Client: What surface does this minibinder cover? It has 77 residues, and its target is a phosphoribosyl-AMP cyclohydrolase from Planctomycetota.

Target sequence: MGRDNCVWQLPLRPRAADLTNTVADQQTGLVPSLFLKDAAAMPIDLPREPDFAKAGGLVPAIAQDADNGDVLMMAWMNAEAFAETLATNRAVYFSRSRGKLWRKGEESGHVQTVVGIFVDCDADTVLLKVRQAGAACHEGYRSCFFRQITTTDTQVVGERLVDPAEAYRKKP

Starting binder: MKFKSDEDAVALAKLMNEDSEEGRKKREEFAKIARYYFENTTDLNDPEYKAFRVFFYRSALELKPEARKKFTELLNQ

This is the structural model for those sequences.
Amino acid sequence: MGRDNCVWQLPLRPRAADLTNTVADQQTGLVPSLFLKDAAAMPIDLPREPDFAKAGGLVPAIAQDADNGDVLMMAWMNAEAFAETLATNRAVYFSRSRGKLWRKGEESGHVQTVVGIFVDCDADTVLLKVRQAGAACHEGYRSCFFRQITTTDTQVVGERLVDPAEAYRKKP
Amino acid sequence: MKFKSDEDAVALAKLMNEDSEEGRKKREEFAKIARYYFENTTDLNDPEYKAFRVFFYRSALELKPEARKKFTELLNQ
């Protein structure tokens, strides 16, 4: 049985500052000389996938709305983008046209907070389950897949959430 | 060491991959550094900690199986 439903391992254990609100419950002890992260820490396990070398350095990455299941967009990741996504819980892609990282929403605020990471059974495609602020699409739609092709025409489906002129307005 | 570049993370991983005394020392040195950050960072948004985490995961993705196993053991001592 392969890794058909591979689940992204959570980030390395929470830091002590994240747990201070519950420190007394986890310490069990009376002498907390260190933060409770050691007492409650899960073993560290390192990411092994995706296999970027097998994939030629880039893998497709699909972003899916974690709440309603909609596919929001598809882009590419290299190992650097994937590592930063893991480290920050924010989606980072690799822009092939610009040859550099694309930190989704860094300028617009339309960020994608990652709540789950999956790889496909061949470990060469990434699925990100995200909670997205605003639009995935530069046209202002929540999903990039807002144009439906039919046998007779192409129809816009979905709602424009933001006016592109307002969402990407540069300051003077 | 500042955790500044992708190239530096890859270079560290290549040294950690070596089946040699130098490779073993590099795995031990970086494991100490990593444990320090994971155990002692109080501000999740500290830019240095974020840079460390990016560097850490980037180097980990380059580790060969034997080095990964040894480094993981050191991280969990």

Consultant: It covers a largely nonpolar patch formed by the target's loop from P43 to R48 and its helix from A79 to A87, with L12 nearby. The binder presents mainly its third and fourth helices. All structures and gains or losses in binding here are computed, with no measurement to confirm them. Each trial modifies the incumbent, the best design so far, and is compared with it.

Client: Trial 1 is D43N+L44K, at binder loop residues with no lasting hold on the target. Is affinity likely to rise or fall?

Consultant: Likely neither; predicted affinity holds. The binder repositions, but neither new side chain engages the target, which may explain the indifference. The starting design remains the incumbent.

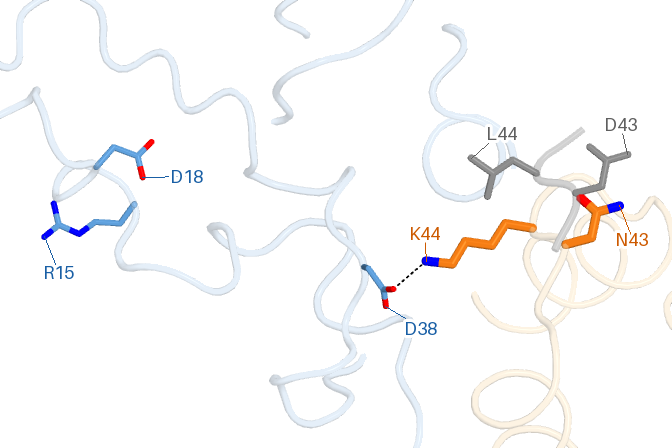
D43N+L44K near target R15, D18 and D38, with old side chains gray, new ones orange and target residues blue. In every panel, a dashed line is a polar contact in that particular model; a bond that most other predictions lack is treated as absent in the text.

Client: Trial 2 is D6S+T72Y. In binder helix 1, D6 lies against target E80; in helix 4, T72 grazes target I44 and L46. How does binding change?

Consultant: It is predicted to strengthen, making this the incumbent. S6 still meets E80 without the like charge, Y72 skims the target from P43 to L46, and binder F56 gains contact with target I44. Less repulsion and better loop coverage are both plausible, but this trial cannot separate them.

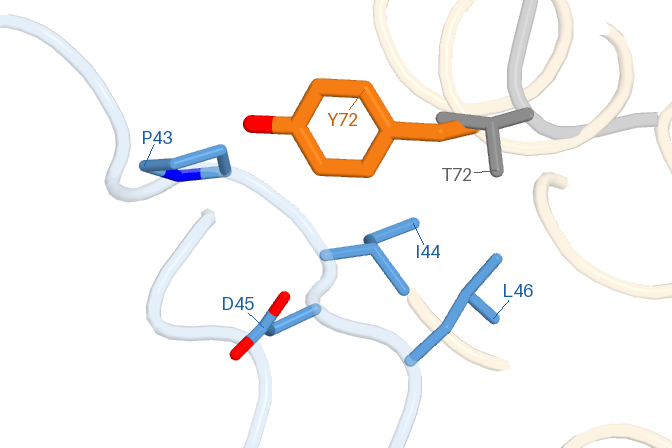
T72Y beside target P43, I44, D45 and L46.

Client: Trial 3 is S6T+R68Q. S6 touches target E80. R68, in helix 4, rests on target L46 and R48, despite the latter's like charge, and hydrogen-bonds to the backbone of P47. Is recognition compromised?

Consultant: Yes, in the prediction, so both swaps are dropped. T6 adds a hydrogen bond to E80, and Q68 keeps the backbone bond while adding one to R48. The binder moves, but these apparently favorable contacts do not explain the loss.

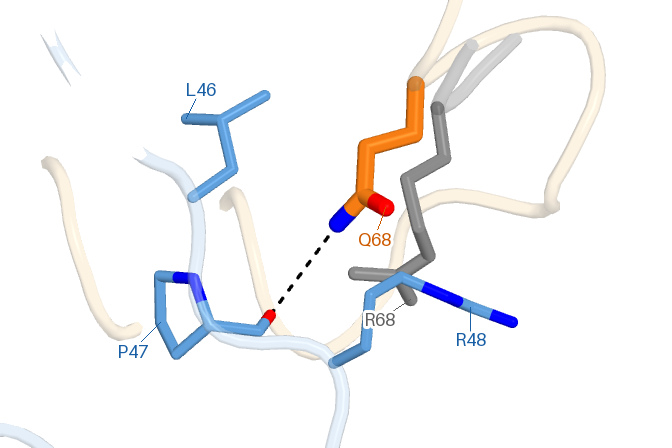
R68Q beside target L46, P47 and R48.

Client: Trial 4 is L75M. This helix 4 leucine sits against target I44 and L46. What affinity change is expected?

Consultant: A decrease is expected, so leucine stays. M75 meets target P43 instead, and as the binder slides, its F38 and F56 lose I44, with F56 also losing L46. Branched leucine probably fits between those nonpolar side chains better than the longer, flexible methionine.

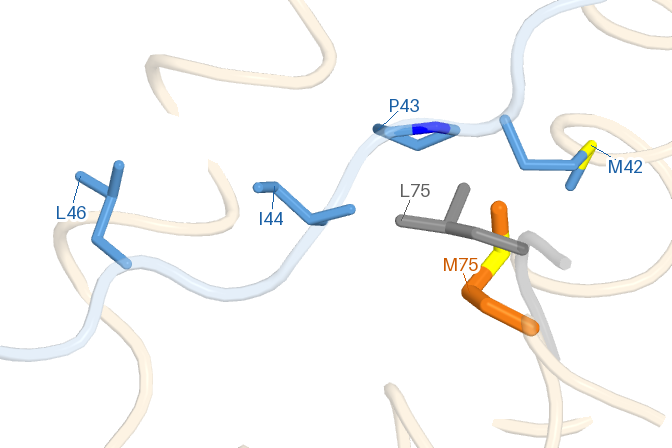
L75M with target M42, P43, I44 and L46.

Client: Trial 5 is R58E, in helix 3, where the arginine lies across target A79 and A83. What is the net effect on binding?

Consultant: A large predicted loss, and the swap is rejected. The variant cannot be placed reliably, so its contacts are unknown. A reasonable inference is that glutamate puts negative charge too near target E80, where arginine is complementary.

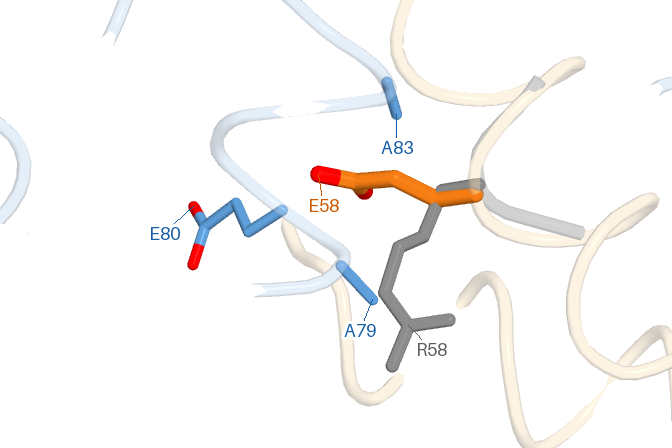
R58E laid onto the earlier design's pose, with target A79, E80 and A83.

Client: Trial 6 is Y72T, restoring threonine where tyrosine skims target P43 through L46. Is affinity likely to be gained or lost?

Consultant: Lost, by the prediction, so Y72 stays. T72 brushes only I44 and L46, and binder F56 lets go of target I44 as the binder resettles. This isolates position 72: the ring appears useful despite its light contact, perhaps by steadying the packing around the loop.

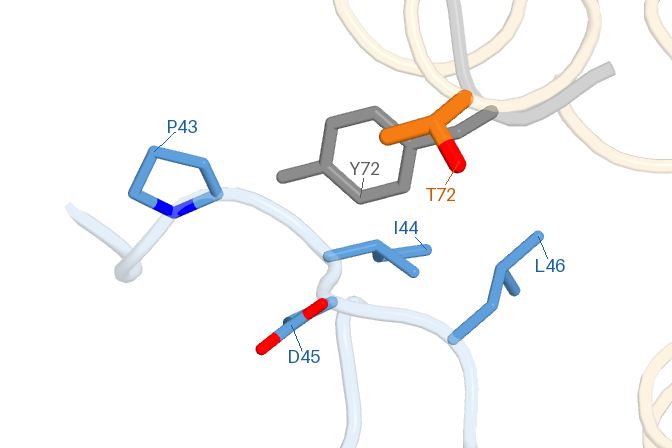
Y72T alongside target P43, I44, D45 and L46.

Client: Trial 7 is N40R+A60V. N40, in helix 2, just reaches target R15, and A60, in helix 3, nestles against target L46 and P47. What happens to binding?

Consultant: Predicted binding stays about level, and the incumbent stands. Neither new residue keeps a regular contact. Binder F56 leaves target I44 and L46, while binder F38 trades I44 for M42 and P43, and binder K50 reaches target T88. The gains may offset the losses.

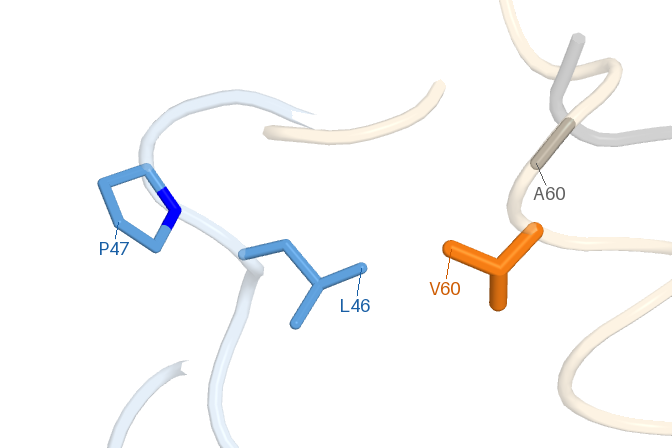
A60V next to target L46 and P47.

Client: Trial 8 is E39Y+N76Y. E39, in helix 2, grazes target R15. N76, in helix 4, contacts target P43 and I44 and hydrogen-bonds to the I44 backbone. Does recognition suffer?

Consultant: Yes, it is predicted to suffer badly, and neither swap is kept. Both tyrosines make only glancing contact, and the backbone bond disappears. Binder F38 and F56 lose target I44, and binder F71 loses target L46. Removing the compact amide may unseat the loop, though E39Y could contribute.

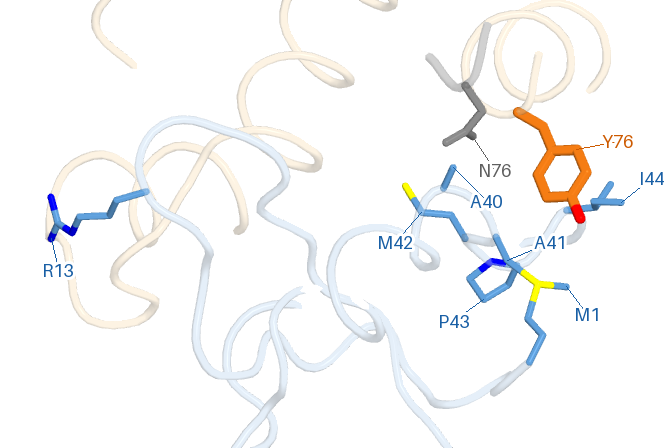
N76Y with target residues including M42, P43 and I44.

Client: Trial 9 is N40D+R53Q. N40 brushes target R15, while R53, in helix 3, touches target A87 and hydrogen-bonds to its backbone. Which way should affinity go?

Consultant: Down, as modelled, so the incumbent stays. D40 finds no stable partner, and Q53 touches A87 without the hydrogen bond. Glutamine may be too short to make it, but the binder also moves and the two swaps are not separated.

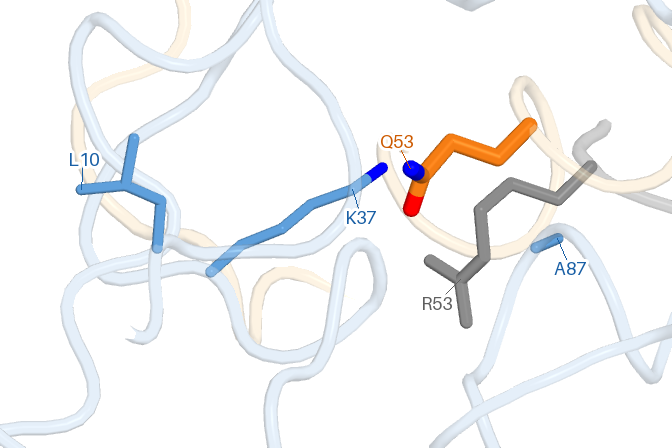
R53Q with target L10, K37 and A87.

Client: Trial 10 is S6Q, replacing the serine that touches target E80. What is the net effect?

Consultant: A large predicted loss, so serine stays. Q6 hydrogen-bonds to the E80 backbone, but the binder is displaced, its F38 and F56 leaving target I44 and F56 also leaving L46. Trial 7 tolerates those same losses, so they are an incomplete explanation. Glutamine may simply be too long here.

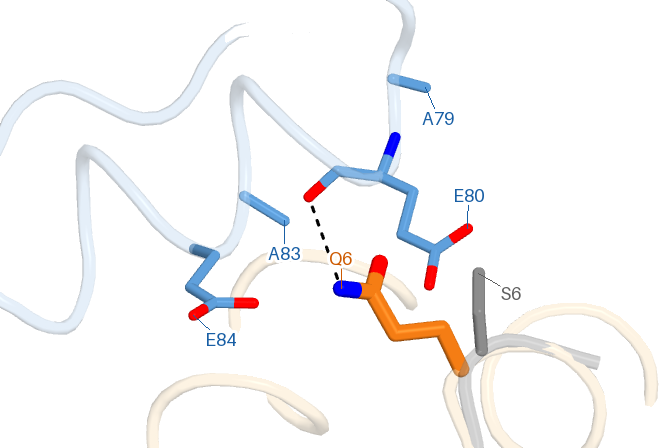
S6Q with target A79, E80, A83 and E84, the old binder laid onto the new pose.

Client: Trial 11 is R68E. The arginine contacts target L46 and R48 and bonds to the P47 backbone. Is a gain or a loss likelier?

Consultant: A loss is predicted, and R68 is retained. E68 forms a salt bridge with R48 but cannot donate a hydrogen bond to P47. That bond may outweigh an exposed charge pair, although the variant with Q68 keeps it and still falls behind, so it may not be the whole story.

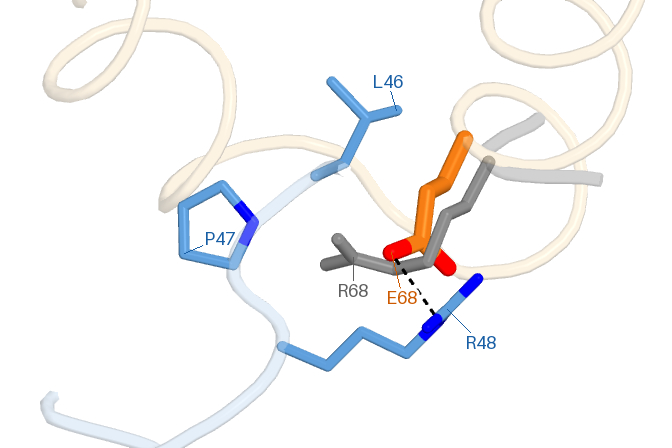
R68E beside target L46, P47 and R48.

Client: Trial 12 is T42W+R58L. T42, in a binder loop, rests on target R15, and R58 on target A79 and A83. How is binding affected?

Consultant: It erodes sharply in the prediction, and both swaps are discarded. W42 has no lasting contact, L58 keeps only A79, and the shifted binder's A60 loses target L46. Like glutamate, leucine lacks a positive charge near target E80, which may matter, but the tryptophan could share the blame.

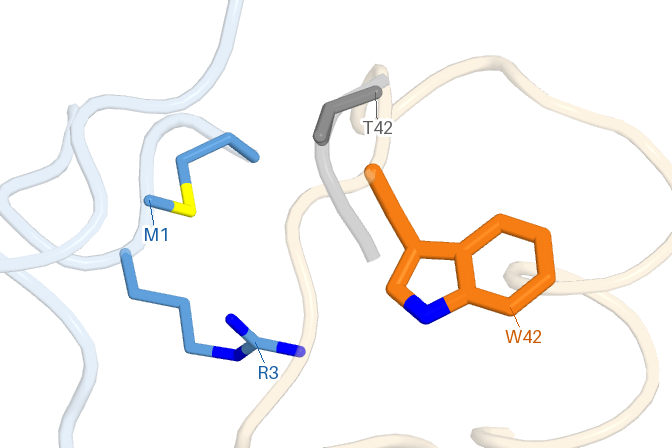
T42W with target M1 and R3, the old binder laid onto the new pose.

Client: Trial 13 is R35Y+R53Q. R35, in helix 2, has no regular target partner, and R53 bonds to the backbone of target A87. Is recognition compromised?

Consultant: Yes, severely by the prediction, so the incumbent stands. Y35 meets target M42, as do binder F38 and E39, while binder F56 leaves target I44 and L46. Q53 again lacks the backbone bond. Both variants carrying it fall behind, suggesting that arginine matters, though neither isolates it.

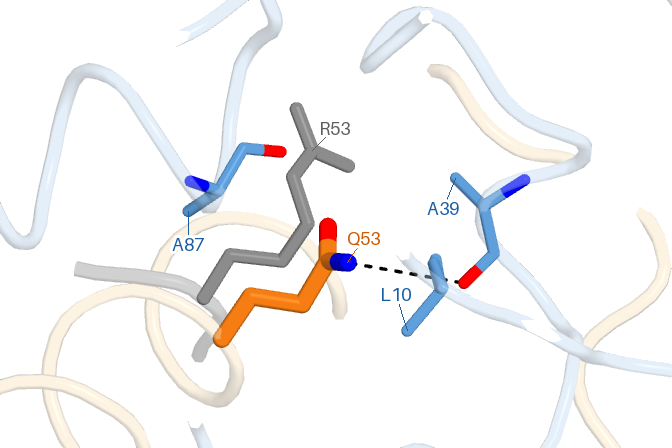
R53Q with target L10, A39 and A87.

Client: Trial 14 is V54I, in helix 3, where valine sits against target E84 and A87. What affinity change is expected?

Consultant: An increase is expected, and this becomes the incumbent. I54 keeps both partners, and binder K50 now reaches target T88. The extra carbon probably fills the space against the target helix more snugly while preserving the branched, nonpolar shape.

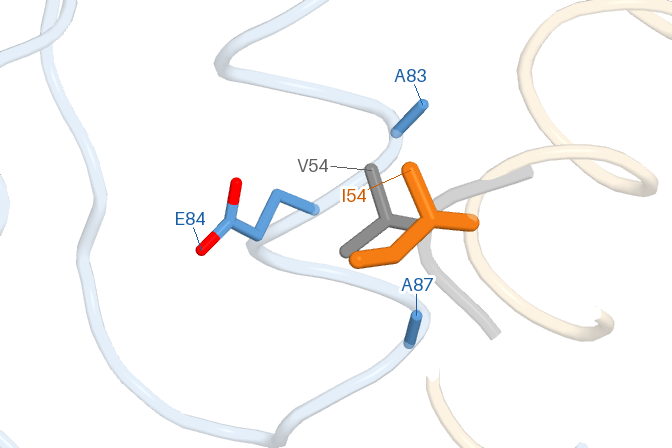
V54I against target A83, E84 and A87.

Client: Trial 15 is Y57D+R68I. Y57, in helix 3, spans target P47, A83, L86 and A87, while R68 contacts target L46 and R48 and bonds to the P47 backbone. What is the net effect?

Consultant: A large predicted loss, with no trustworthy placement of the binder, so neither is adopted. Aspartate would put a charge where a ring covers nonpolar surface, and isoleucine's side chain cannot hydrogen-bond. Either could be responsible.

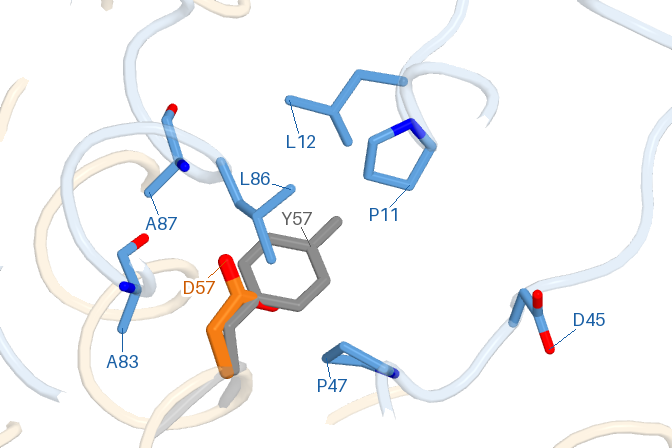
Y57D laid onto the earlier design's pose, with target residues including P47, A83, L86 and A87.

Client: Trial 16 is Y49F+E62D, both in helix 3. Y49 grazes target L12, and E62 has no consistent contact. Is affinity likely to rise or fall?

Consultant: It is predicted to rise, giving a new incumbent. Neither F49 nor D62 holds onto the target, and binder R58 loses contact with target A83. The contacts do not explain this gain.

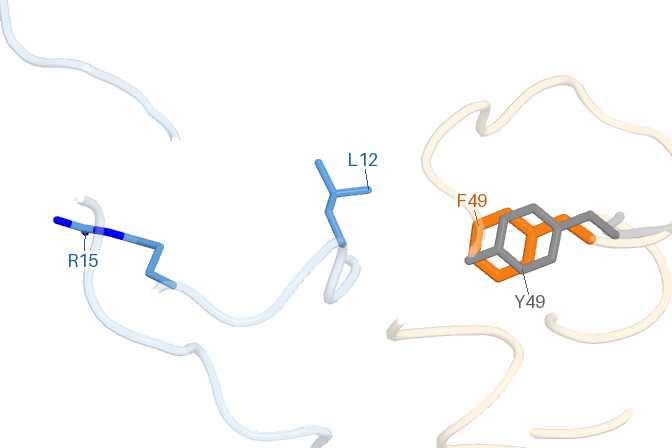
Y49F near target L12 and R15.

Client: Which design is best overall?

Consultant: That one, carrying D6S+Y49F+V54I+E62D+T72Y. It is predicted to bind far better than the start, with a confidently modelled interface in which target E80 takes a hydrogen bond from binder S6 and a salt bridge from binder R58.

Final binder: MKFKSSEDAVALAKLMNEDSEEGRKKREEFAKIARYYFENTTDLNDPEFKAFRIFFYRSALDLKPEARKKFYELLNQ

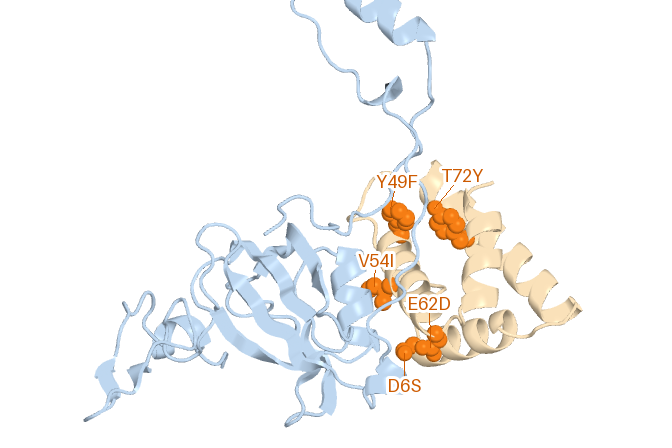
The final complex, target pale blue and binder pale orange, with side chains that differ from the start as orange spheres.

Client: So what does this target want from a binder?

Consultant: The predictions favor nonpolar cover for target I44, L46 and P47, supplied by binder F38, F56, A60, L61, F71 and L75, with tyrosine at 72 alongside. On the target helix, they favor binder isoleucine at 54 and designs retaining the broad ring of Y57, which bridges helix and loop. Near target E80, they favor small, neutral serine at binder position 6 and positive arginine at 58.

They also favor keeping the binder's hydrogen bonds to the target backbone, from R53 to A87, R68 to P47 and N76 to I44, though the evidence at 53 and 76 comes only from paired swaps. They disfavor glutamate at binder positions 58 and 68, glutamine at 6 and methionine at 75. A new hydrogen bond or salt bridge does not make up for disturbing the existing fit in these models.